# Recognition of a Leucine Rich Repeat Variant by a Nanobody

Target, a leucine rich repeat variant from Streptomycetaceae: MEEQQPSTSAPTTGCDRSTGPDLRNGLQNDLRNDLRNDPWDDLMDQLLDDPSEEVRRAATLRTRDTAALWRAAEDVPAVRAAAAANPHAPADLLAELADDHDGDVRAAVVRNPACPPGLRHRVAAAHAQAPSPCTPKH

Starting nanobody (numbered sequentially, as is the target): EVQLQESGGGLVQAGGSLRLSCAASGSISSFHLMGWYRQAPGKQREVVAVIFKNGTIRYVDSVKGRFTISRDNAKNTVYLQMNSLKPEDTAVYYCNVEYDVETFESEWGKGTLVTVSS

Co-folded model of the target and the binder:
Amino acid sequence: MEEQQPSTSAPTTGCDRSTGPDLRNGLQNDLRNDLRNDPWDDLMDQLLDDPSEEVRRAATLRTRDTAALWRAAEDVPAVRAAAAANPHAPADLLAELADDHDGDVRAAVVRNPACPPGLRHRVAAAHAQAPSPCTPKH
Amino acid sequence: EVQLQESGGGLVQAGGSLRLSCAASGSISSFHLMGWYRQAPGKQREVVAVIFKNGTIRYVDSVKGRFTISRDNAKNTVYLQMNSLKPEDTAVYYCNVEYDVETFESEWGKGTLVTVSS
Repeated sequence: MEEQQPSTSAPTTGCDRSTGPDLRNGLQNDLRNDLRNDPWDDLMDQLLDDPSEEVRRAATLRTRDTAALWRAAEDVPAVRAAAAANPHAPADLLAELADDHDGDVRAAVVRNPACPPGLRHRVAAAHAQAPSPCTPKH
Repeated sequence: EVQLQESGGGLVQAGGSLRLSCAASGSISSFHLMGWYRQAPGKQREVVAVIFKNGTIRYVDSVKGRFTISRDNAKNTVYLQMNSLKPEDTAVYYCNVEYDVETFESEWGKGTLVTVSS
């Protein structure tokens, strides 16, 4: 039963963020329980496989399930873009999506705060070869 | 910058009905996703019902057949009609709207309390 109290982390939180009035998703995720405080948890598994791409897009954008994000990389462009935009997308997934045939997917990679700077620069350099309107997709 | 105001909460006996309203300061026809969430005492906030820009609607299983989400674009208002209320529905109800598809920015209302007595 003995355990170190890592409670000293409390001082880092008590300084200032405690005055934040908003419970917006970002602040709530930051404080303590990112994996346990997603309000979509009860629906997420059902929605990730929903027949509506609009629903799958919303779930893909919010999920922390890395396997689901990799499956989303093979979905329609809107869902692939949501995977590319997900703040929890692993770097190797973003590297894969950086070469996507769809320009909106590639743009979502570049806009993602999780995108490594080197990858962002690579995608920016390649954009001079603007995607052809006739480029086929899955 | 988007402002939301919920109303319609209150005390009701089990089996009763309430209608919640969420009035938005902007045009709701441009919002990507609108929804109702609830947080019961001692529990985590959960999604109750969502409506997408294209009109698609989804509910958590525990409210299917009892709750109906809708919107009135002319009034910039999203509704939650709650019928056959149970004590387990007691919670603070919040609305949330996602208004920027590229940055995922969203806004929360301040919440309205629903108490269902047995």

All structures and outcomes described here were computed, and none was measured.

## Design 1: Tyr59Ile and Phe104Val

Tyr59Ile in CDR2 and Phe104Val in CDR3 were predicted to weaken binding relative to the starting nanobody, the first baseline. Tyr59 had grazed target Leu43, whereas isoleucine found no steady partner. Phe104 had rested on target Leu61 and Ala85; in a shifted pose, valine met Leu61 and Pro87. Either change could have been responsible.

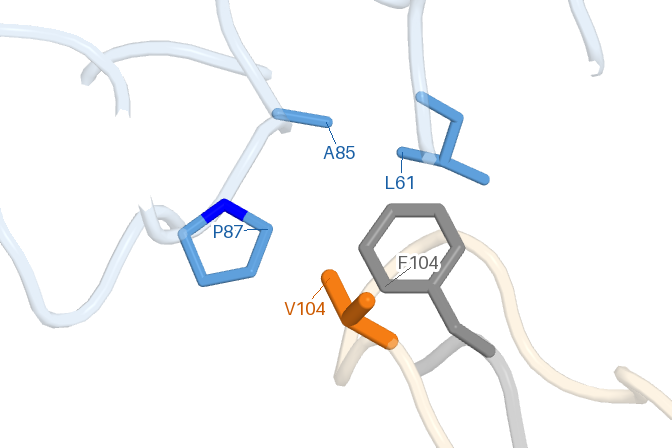
Phe104Val with target Leu61, Ala85 and Pro87, showing the old side chain in gray, the new one in orange and target residues in blue. Dashes in these pictures mark polar contacts in a single prediction; only those that persist from model to model count as bonds in the text.

## Design 2: Phe52Pro, Asn54Phe and Ser106Leu

With Phe52Pro and Asn54Phe in CDR2 and Ser106Leu in CDR3, the nanobody was predicted to bind far more weakly. No reliable pose emerged. In the baseline, Phe52 had lain against target Glu54, Val55 and Ala58, Asn54 had touched target Glu54, and Ser106 had lacked a steady contact. Replacing a broad aromatic ring with backbone-constraining proline was a plausible cause, though not an isolated one.

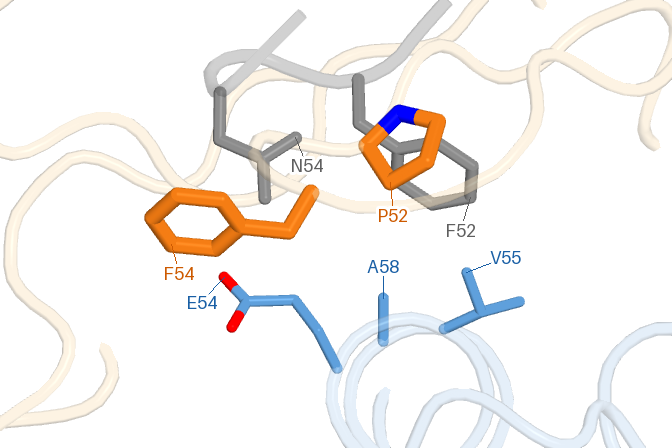
Phe52Pro and Asn54Phe with target Glu54, Val55 and Ala58.

## Design 3: Val50Pro and Asn54Lys

The CDR2 changes Val50Pro and Asn54Lys left predicted binding about the same. Although the pose moved, proline lay against target Trp40 as valine had. Lysine kept the contact with target Glu54 and added a hydrogen bond involving the backbone, but formed no salt bridge. Neither change was kept.

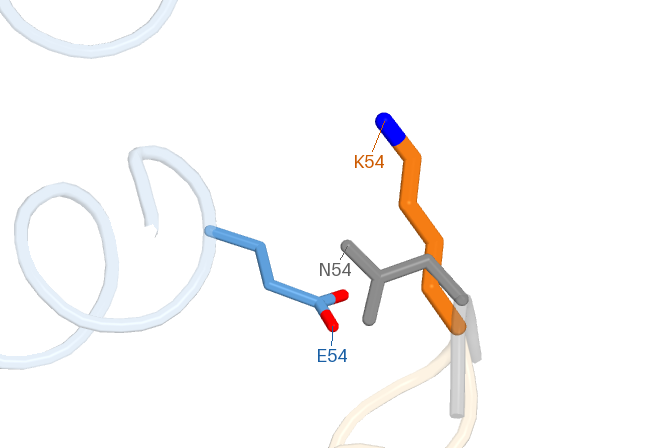
Asn54Lys with target Glu54.

## Design 4: Leu33Gly, Phe52Tyr and Phe104Ile

Leu33Gly in CDR1, together with Phe52Tyr and Phe104Ile, was expected to hurt binding severely. The complex could not be modelled with confidence. Glycine removed a side chain that had covered target Trp40, tyrosine added a hydroxyl to the ring that had faced target Val55 and Ala58, and isoleucine replaced the ring beside target Leu61. Lost packing or a poorly accommodated polar group might each have contributed.

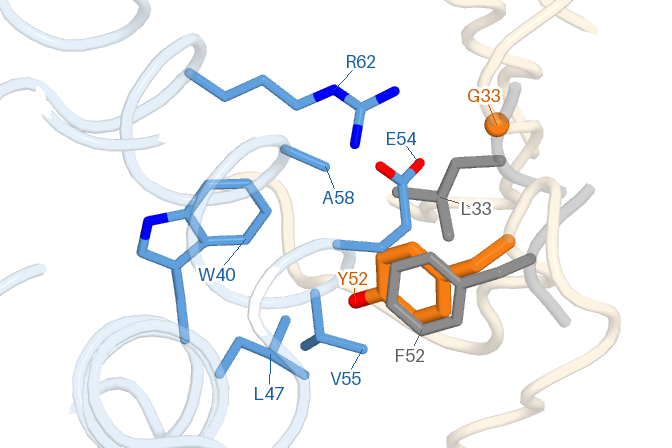
Phe52Tyr and Leu33Gly with target Trp40, Leu47, Glu54, Val55, Ala58 and Arg62.

## Design 5: Phe104Gly

Phe104Gly alone was predicted to boost binding, and this design became the baseline. The ring's packing against target Leu61 and Ala85 gave way to glancing contact with Leu61 and Arg62. Meanwhile the nanobody's Val101, already hydrogen-bonded to target Arg57 through the backbone, now packed against it too. Glycine's small size and flexibility may have let CDR3 settle more favorably.

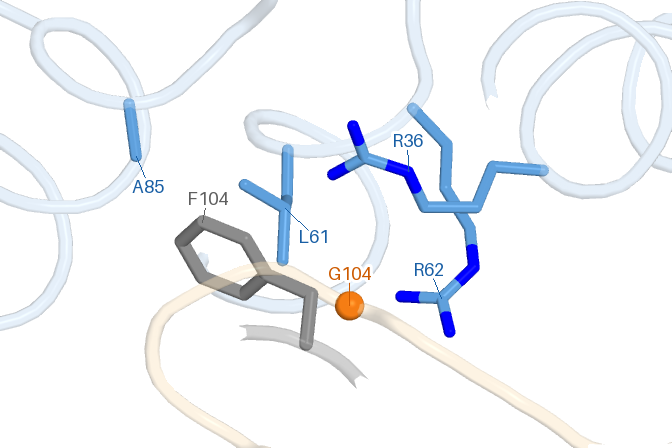
Phe104Gly with target Arg36, Leu61, Arg62 and Ala85.

## Design 6: Tyr59Asn, Glu98Trp and Gly104Leu

A design combining Tyr59Asn with the CDR3 changes Glu98Trp and Gly104Leu was predicted to bind more weakly. Glu98 had formed salt bridges with target Arg57 and Arg62; tryptophan instead packed against target Trp40, Ala58, Leu61 and Arg62. Leu104 gained packing and a backbone hydrogen bond with Arg62, while Asn59 lost the light touch on target Leu43.

The pose shifted, rearranging CDR2 contacts and separating the nanobody's Val101 from target Arg57. The added packing apparently failed to repay these losses, and the changes were dropped.

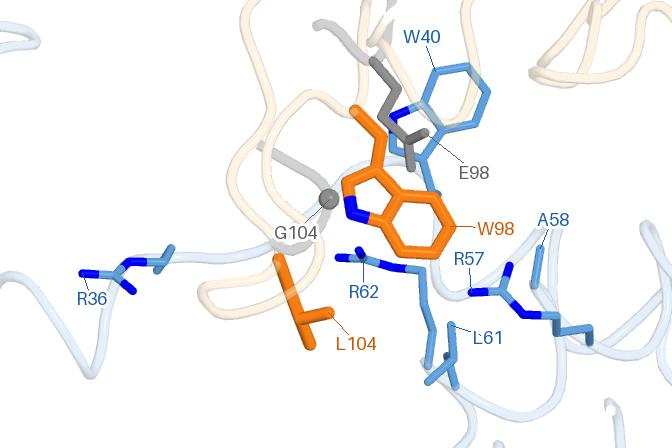
Glu98Trp and Gly104Leu with target Arg36, Trp40, Arg57, Ala58, Leu61 and Arg62.

## Design 7: Leu33Phe and Lys53Arg

Leu33Phe, paired with Lys53Arg in CDR2, was predicted to diminish binding. In an altered pose, phenylalanine lay against target Arg62 rather than Trp40, and arginine lost lysine's faint contact with target Glu54. The ring may have been too bulky for the space beside Trp40, although it was not tested alone.

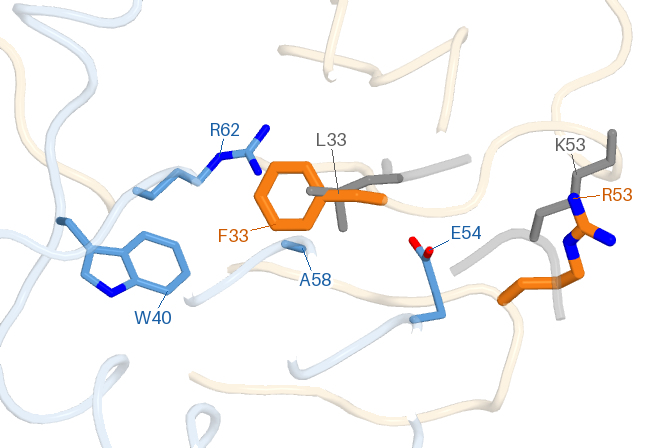
Leu33Phe and Lys53Arg with target Trp40, Glu54, Ala58 and Arg62.

## Design 8: Met34Leu, Asn54Asp and Val101Pro

With Met34Leu in CDR1, Asn54Asp in CDR2 and Val101Pro in CDR3, the nanobody was predicted to bind more tightly, and all three entered the baseline. Asn54 had only brushed target Ser52 and Glu54; aspartate hydrogen-bonded to the former and packed against the latter. Proline gave up valine's packing on target Arg57 but retained the backbone hydrogen bond. Position 34 had no steady target contact before or after.

The nanobody's Phe52 also gained contact with target Trp40. A good hydrogen-bond acceptor in CDR2 and a stiffer CDR3 were both plausible contributors.

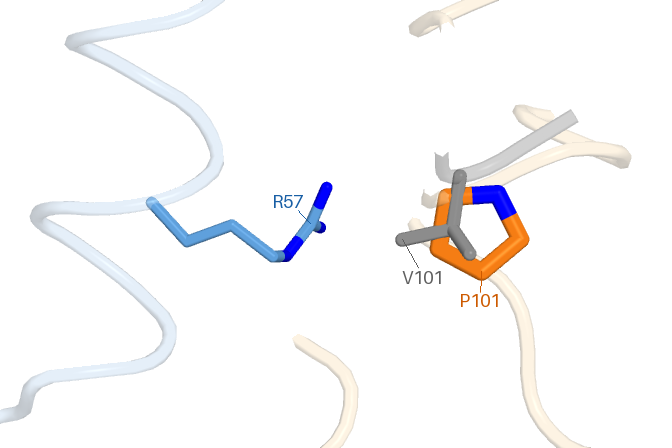
Val101Pro with target Arg57.

## Design 9: Tyr59Met

On its own, Tyr59Met was expected to hurt binding. Both side chains merely skimmed target Leu43, and an apparently unfavorable approach between the nanobody's Glu46 and target Asp42 disappeared. The contacts therefore did not explain the result. Tyrosine, which was retained, may have supported the nanobody's own structure.

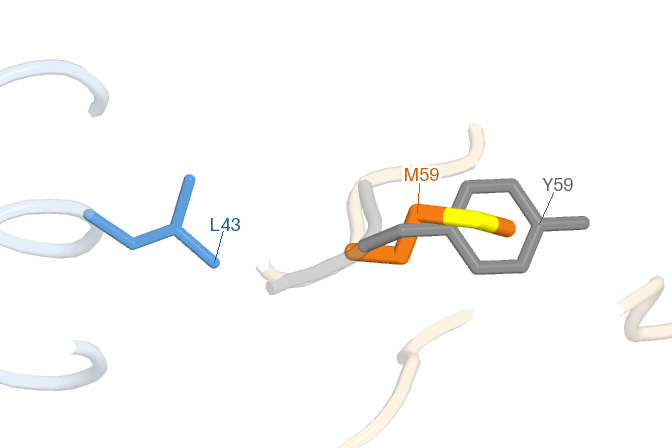
Tyr59Met with target Leu43, the old binder laid onto the new pose.

## Design 10: Glu102Leu

Glu102Leu in CDR3 made no appreciable difference to predicted binding. A salt bridge with target Arg111 was exchanged for light contacts with target Leu61, Ala85 and Arg111. The bridge seemed dispensable, perhaps because water competes well for exposed charges. The baseline kept glutamate.

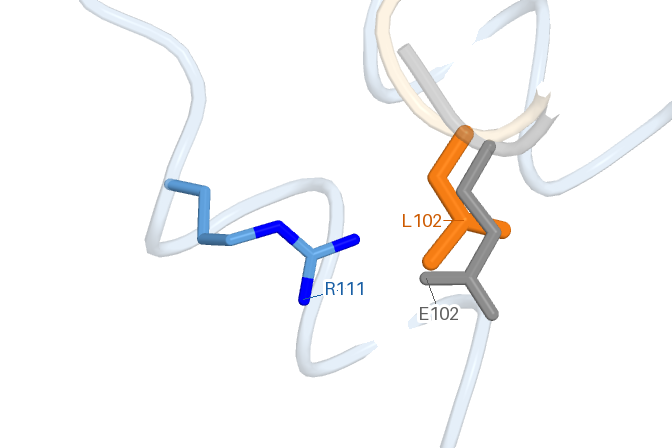
Glu102Leu with target Arg111.

## Design 11: His32Phe and Leu33Thr

The neighboring CDR1 changes His32Phe and Leu33Thr were expected to help binding, and both were carried forward. Histidine had made no steady contact, whereas phenylalanine lay across target Arg57, Ala58 and Leu61. The smaller threonine preserved leucine's contact with target Trp40.

Elsewhere in the nanobody, Val50 gained packing on target Trp40 and Pro101 on target Leu61. Target Arg57 lost its salt bridge with Glu98 and its hydrogen bond with Pro101, and came near the like-charged Lys53, while Glu98 no longer sat close to target Glu54. Nonpolar burial probably outweighed the lost polar bonds, though the credit belonged to the pair.

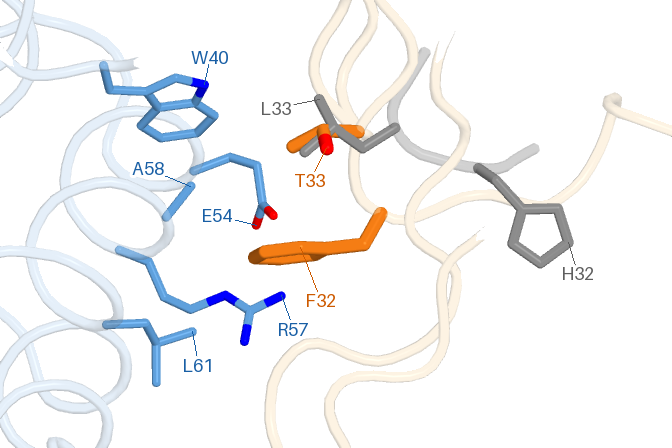
His32Phe and Leu33Thr with target Trp40, Glu54, Arg57, Ala58 and Leu61, the old binder laid onto the new pose.

## Design 12: Asp54Glu and Tyr59Trp

Asp54Glu and Tyr59Trp together were predicted to diminish binding sharply. Glutamate kept neither aspartate's hydrogen bond to target Ser52 nor its packing on target Glu54, and tryptophan grazed target Gln46 instead of Leu43. As the pose moved, the nanobody's Phe32 lost target Arg57 and its Lys53 lost target Glu54. Either larger side chain might have disturbed the seating of CDR2.

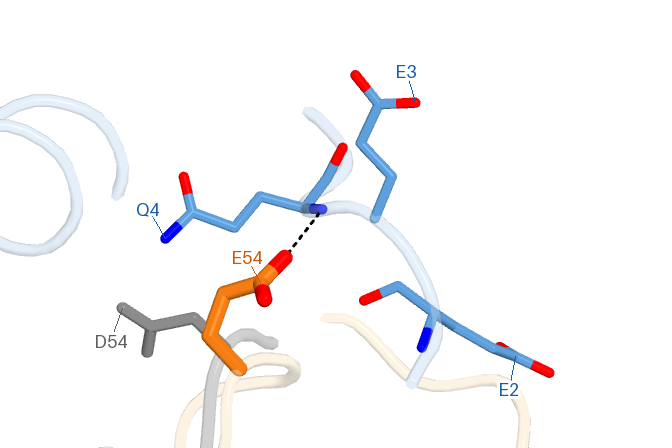
Asp54Glu with target Glu2, Glu3 and Gln4, the old binder laid onto the new pose.

## Design 13: Arg58His and Glu98Gln

Much weaker binding was predicted for Arg58His in CDR2 combined with Glu98Gln in CDR3. No dependable pose was found. Arg58 had packed on target Leu47 and paired with target Asp50, while Glu98 had paired with target Arg62. Largely uncharged replacements could not sustain these salt bridges, suggesting that at least one of the original side chains was important.

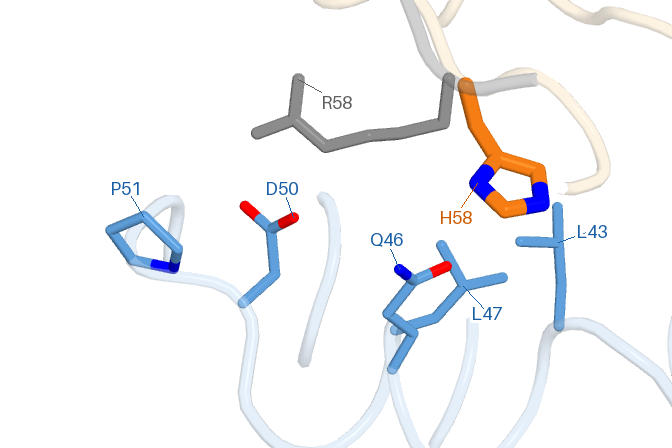
Arg58His with target Leu43, Gln46, Leu47, Asp50 and Pro51, the variant laid onto the earlier design's pose.

## Design 14: Phe32Arg

The single change Phe32Arg was predicted to make the nanobody bind more weakly. Packing against target Arg57, Ala58 and Leu61 vanished, leaving a positive charge near Arg57, and the nanobody's Pro101 lost target Leu61. This supported the inference that the patch favored a nonpolar ring over a cation.

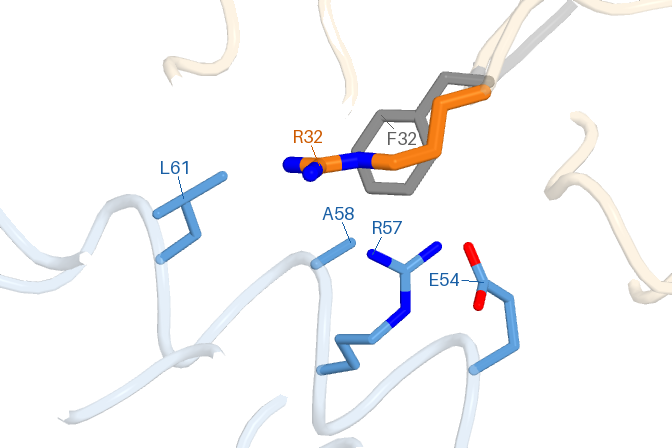
Phe32Arg with target Glu54, Arg57, Ala58 and Leu61.

## Design 15: Phe32Tyr, Phe52Leu and Pro101Lys

Phe32Tyr, Phe52Leu and Pro101Lys were together expected to hurt binding badly. No trustworthy pose remained. Tyrosine added polarity to the ring that had covered target Ala58 and Leu61, leucine replaced the ring spanning target Trp40, Leu47, Val55 and Ala58, and lysine put a charge where proline had met Leu61. Each could have disrupted nonpolar packing, but their effects were inseparable.

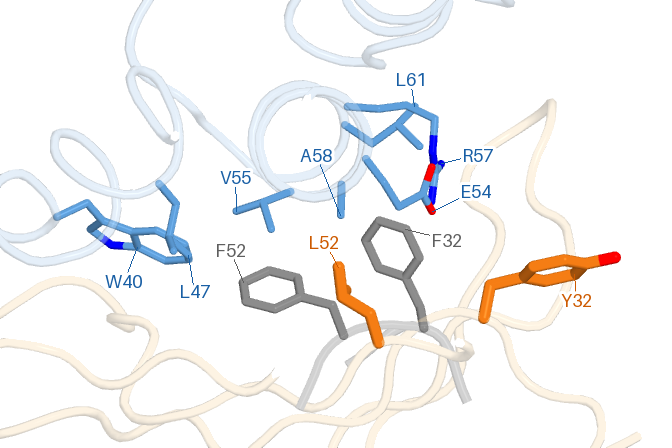
Phe52Leu and Phe32Tyr with target Trp40, Leu47, Glu54, Val55, Arg57, Ala58 and Leu61.

## What the target favors

Design 11 was the best overall, with a confidently modelled interface and far tighter predicted binding than the start. It carried His32Phe, Leu33Thr, Met34Leu, Asn54Asp, Val101Pro and Phe104Gly.

Final sequence: EVQLQESGGGLVQAGGSLRLSCAASGSISSFFTLGWYRQAPGKQREVVAVIFKDGTIRYVDSVKGRFTISRDNAKNTVYLQMNSLKPEDTAVYYCNVEYDPETGESEWGKGTLVTVSS

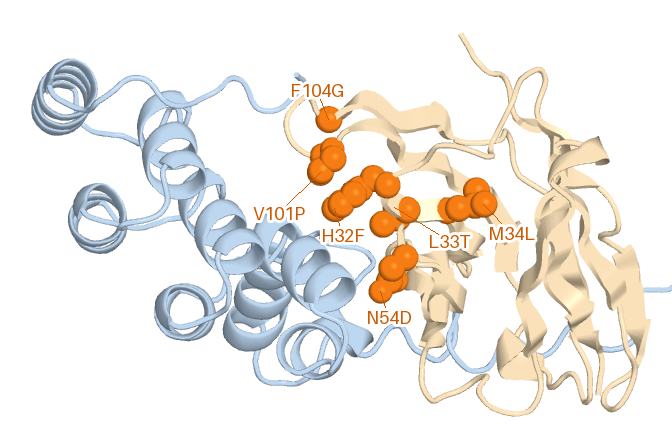
The whole final complex, with the target in pale blue, the binder in pale orange and side chains differing from the start as orange spheres.

The predictions favored nonpolar cover for the target's Trp40 and its helical residues Leu47, Val55, Ala58 and Leu61. The nanobody supplied this through aromatic rings at 32 and 52 and compact side chains at 33, 50 and 101. Its framework Tyr37 hydrogen-bonded to target Trp40, and its Val47 made a backbone hydrogen bond with target Pro39, though neither was varied.

Around this core, the favored design offered complementary polar groups: a short acceptor at 54 for target Ser52, arginine at 58 for target Asp50 and glutamate at 98 for target Arg62. Glycine was preferred to phenylalanine at nanobody position 104 and tyrosine to methionine at 59, while the charge at 102 appeared optional.

The predictions argued against a positive charge at nanobody position 32. Less directly, since the changes came in combinations, they also argued against replacing Phe52 or Tyr59, placing glycine or a bulky ring at 33, lengthening Asp54, and removing the charges at 58 and 98 together.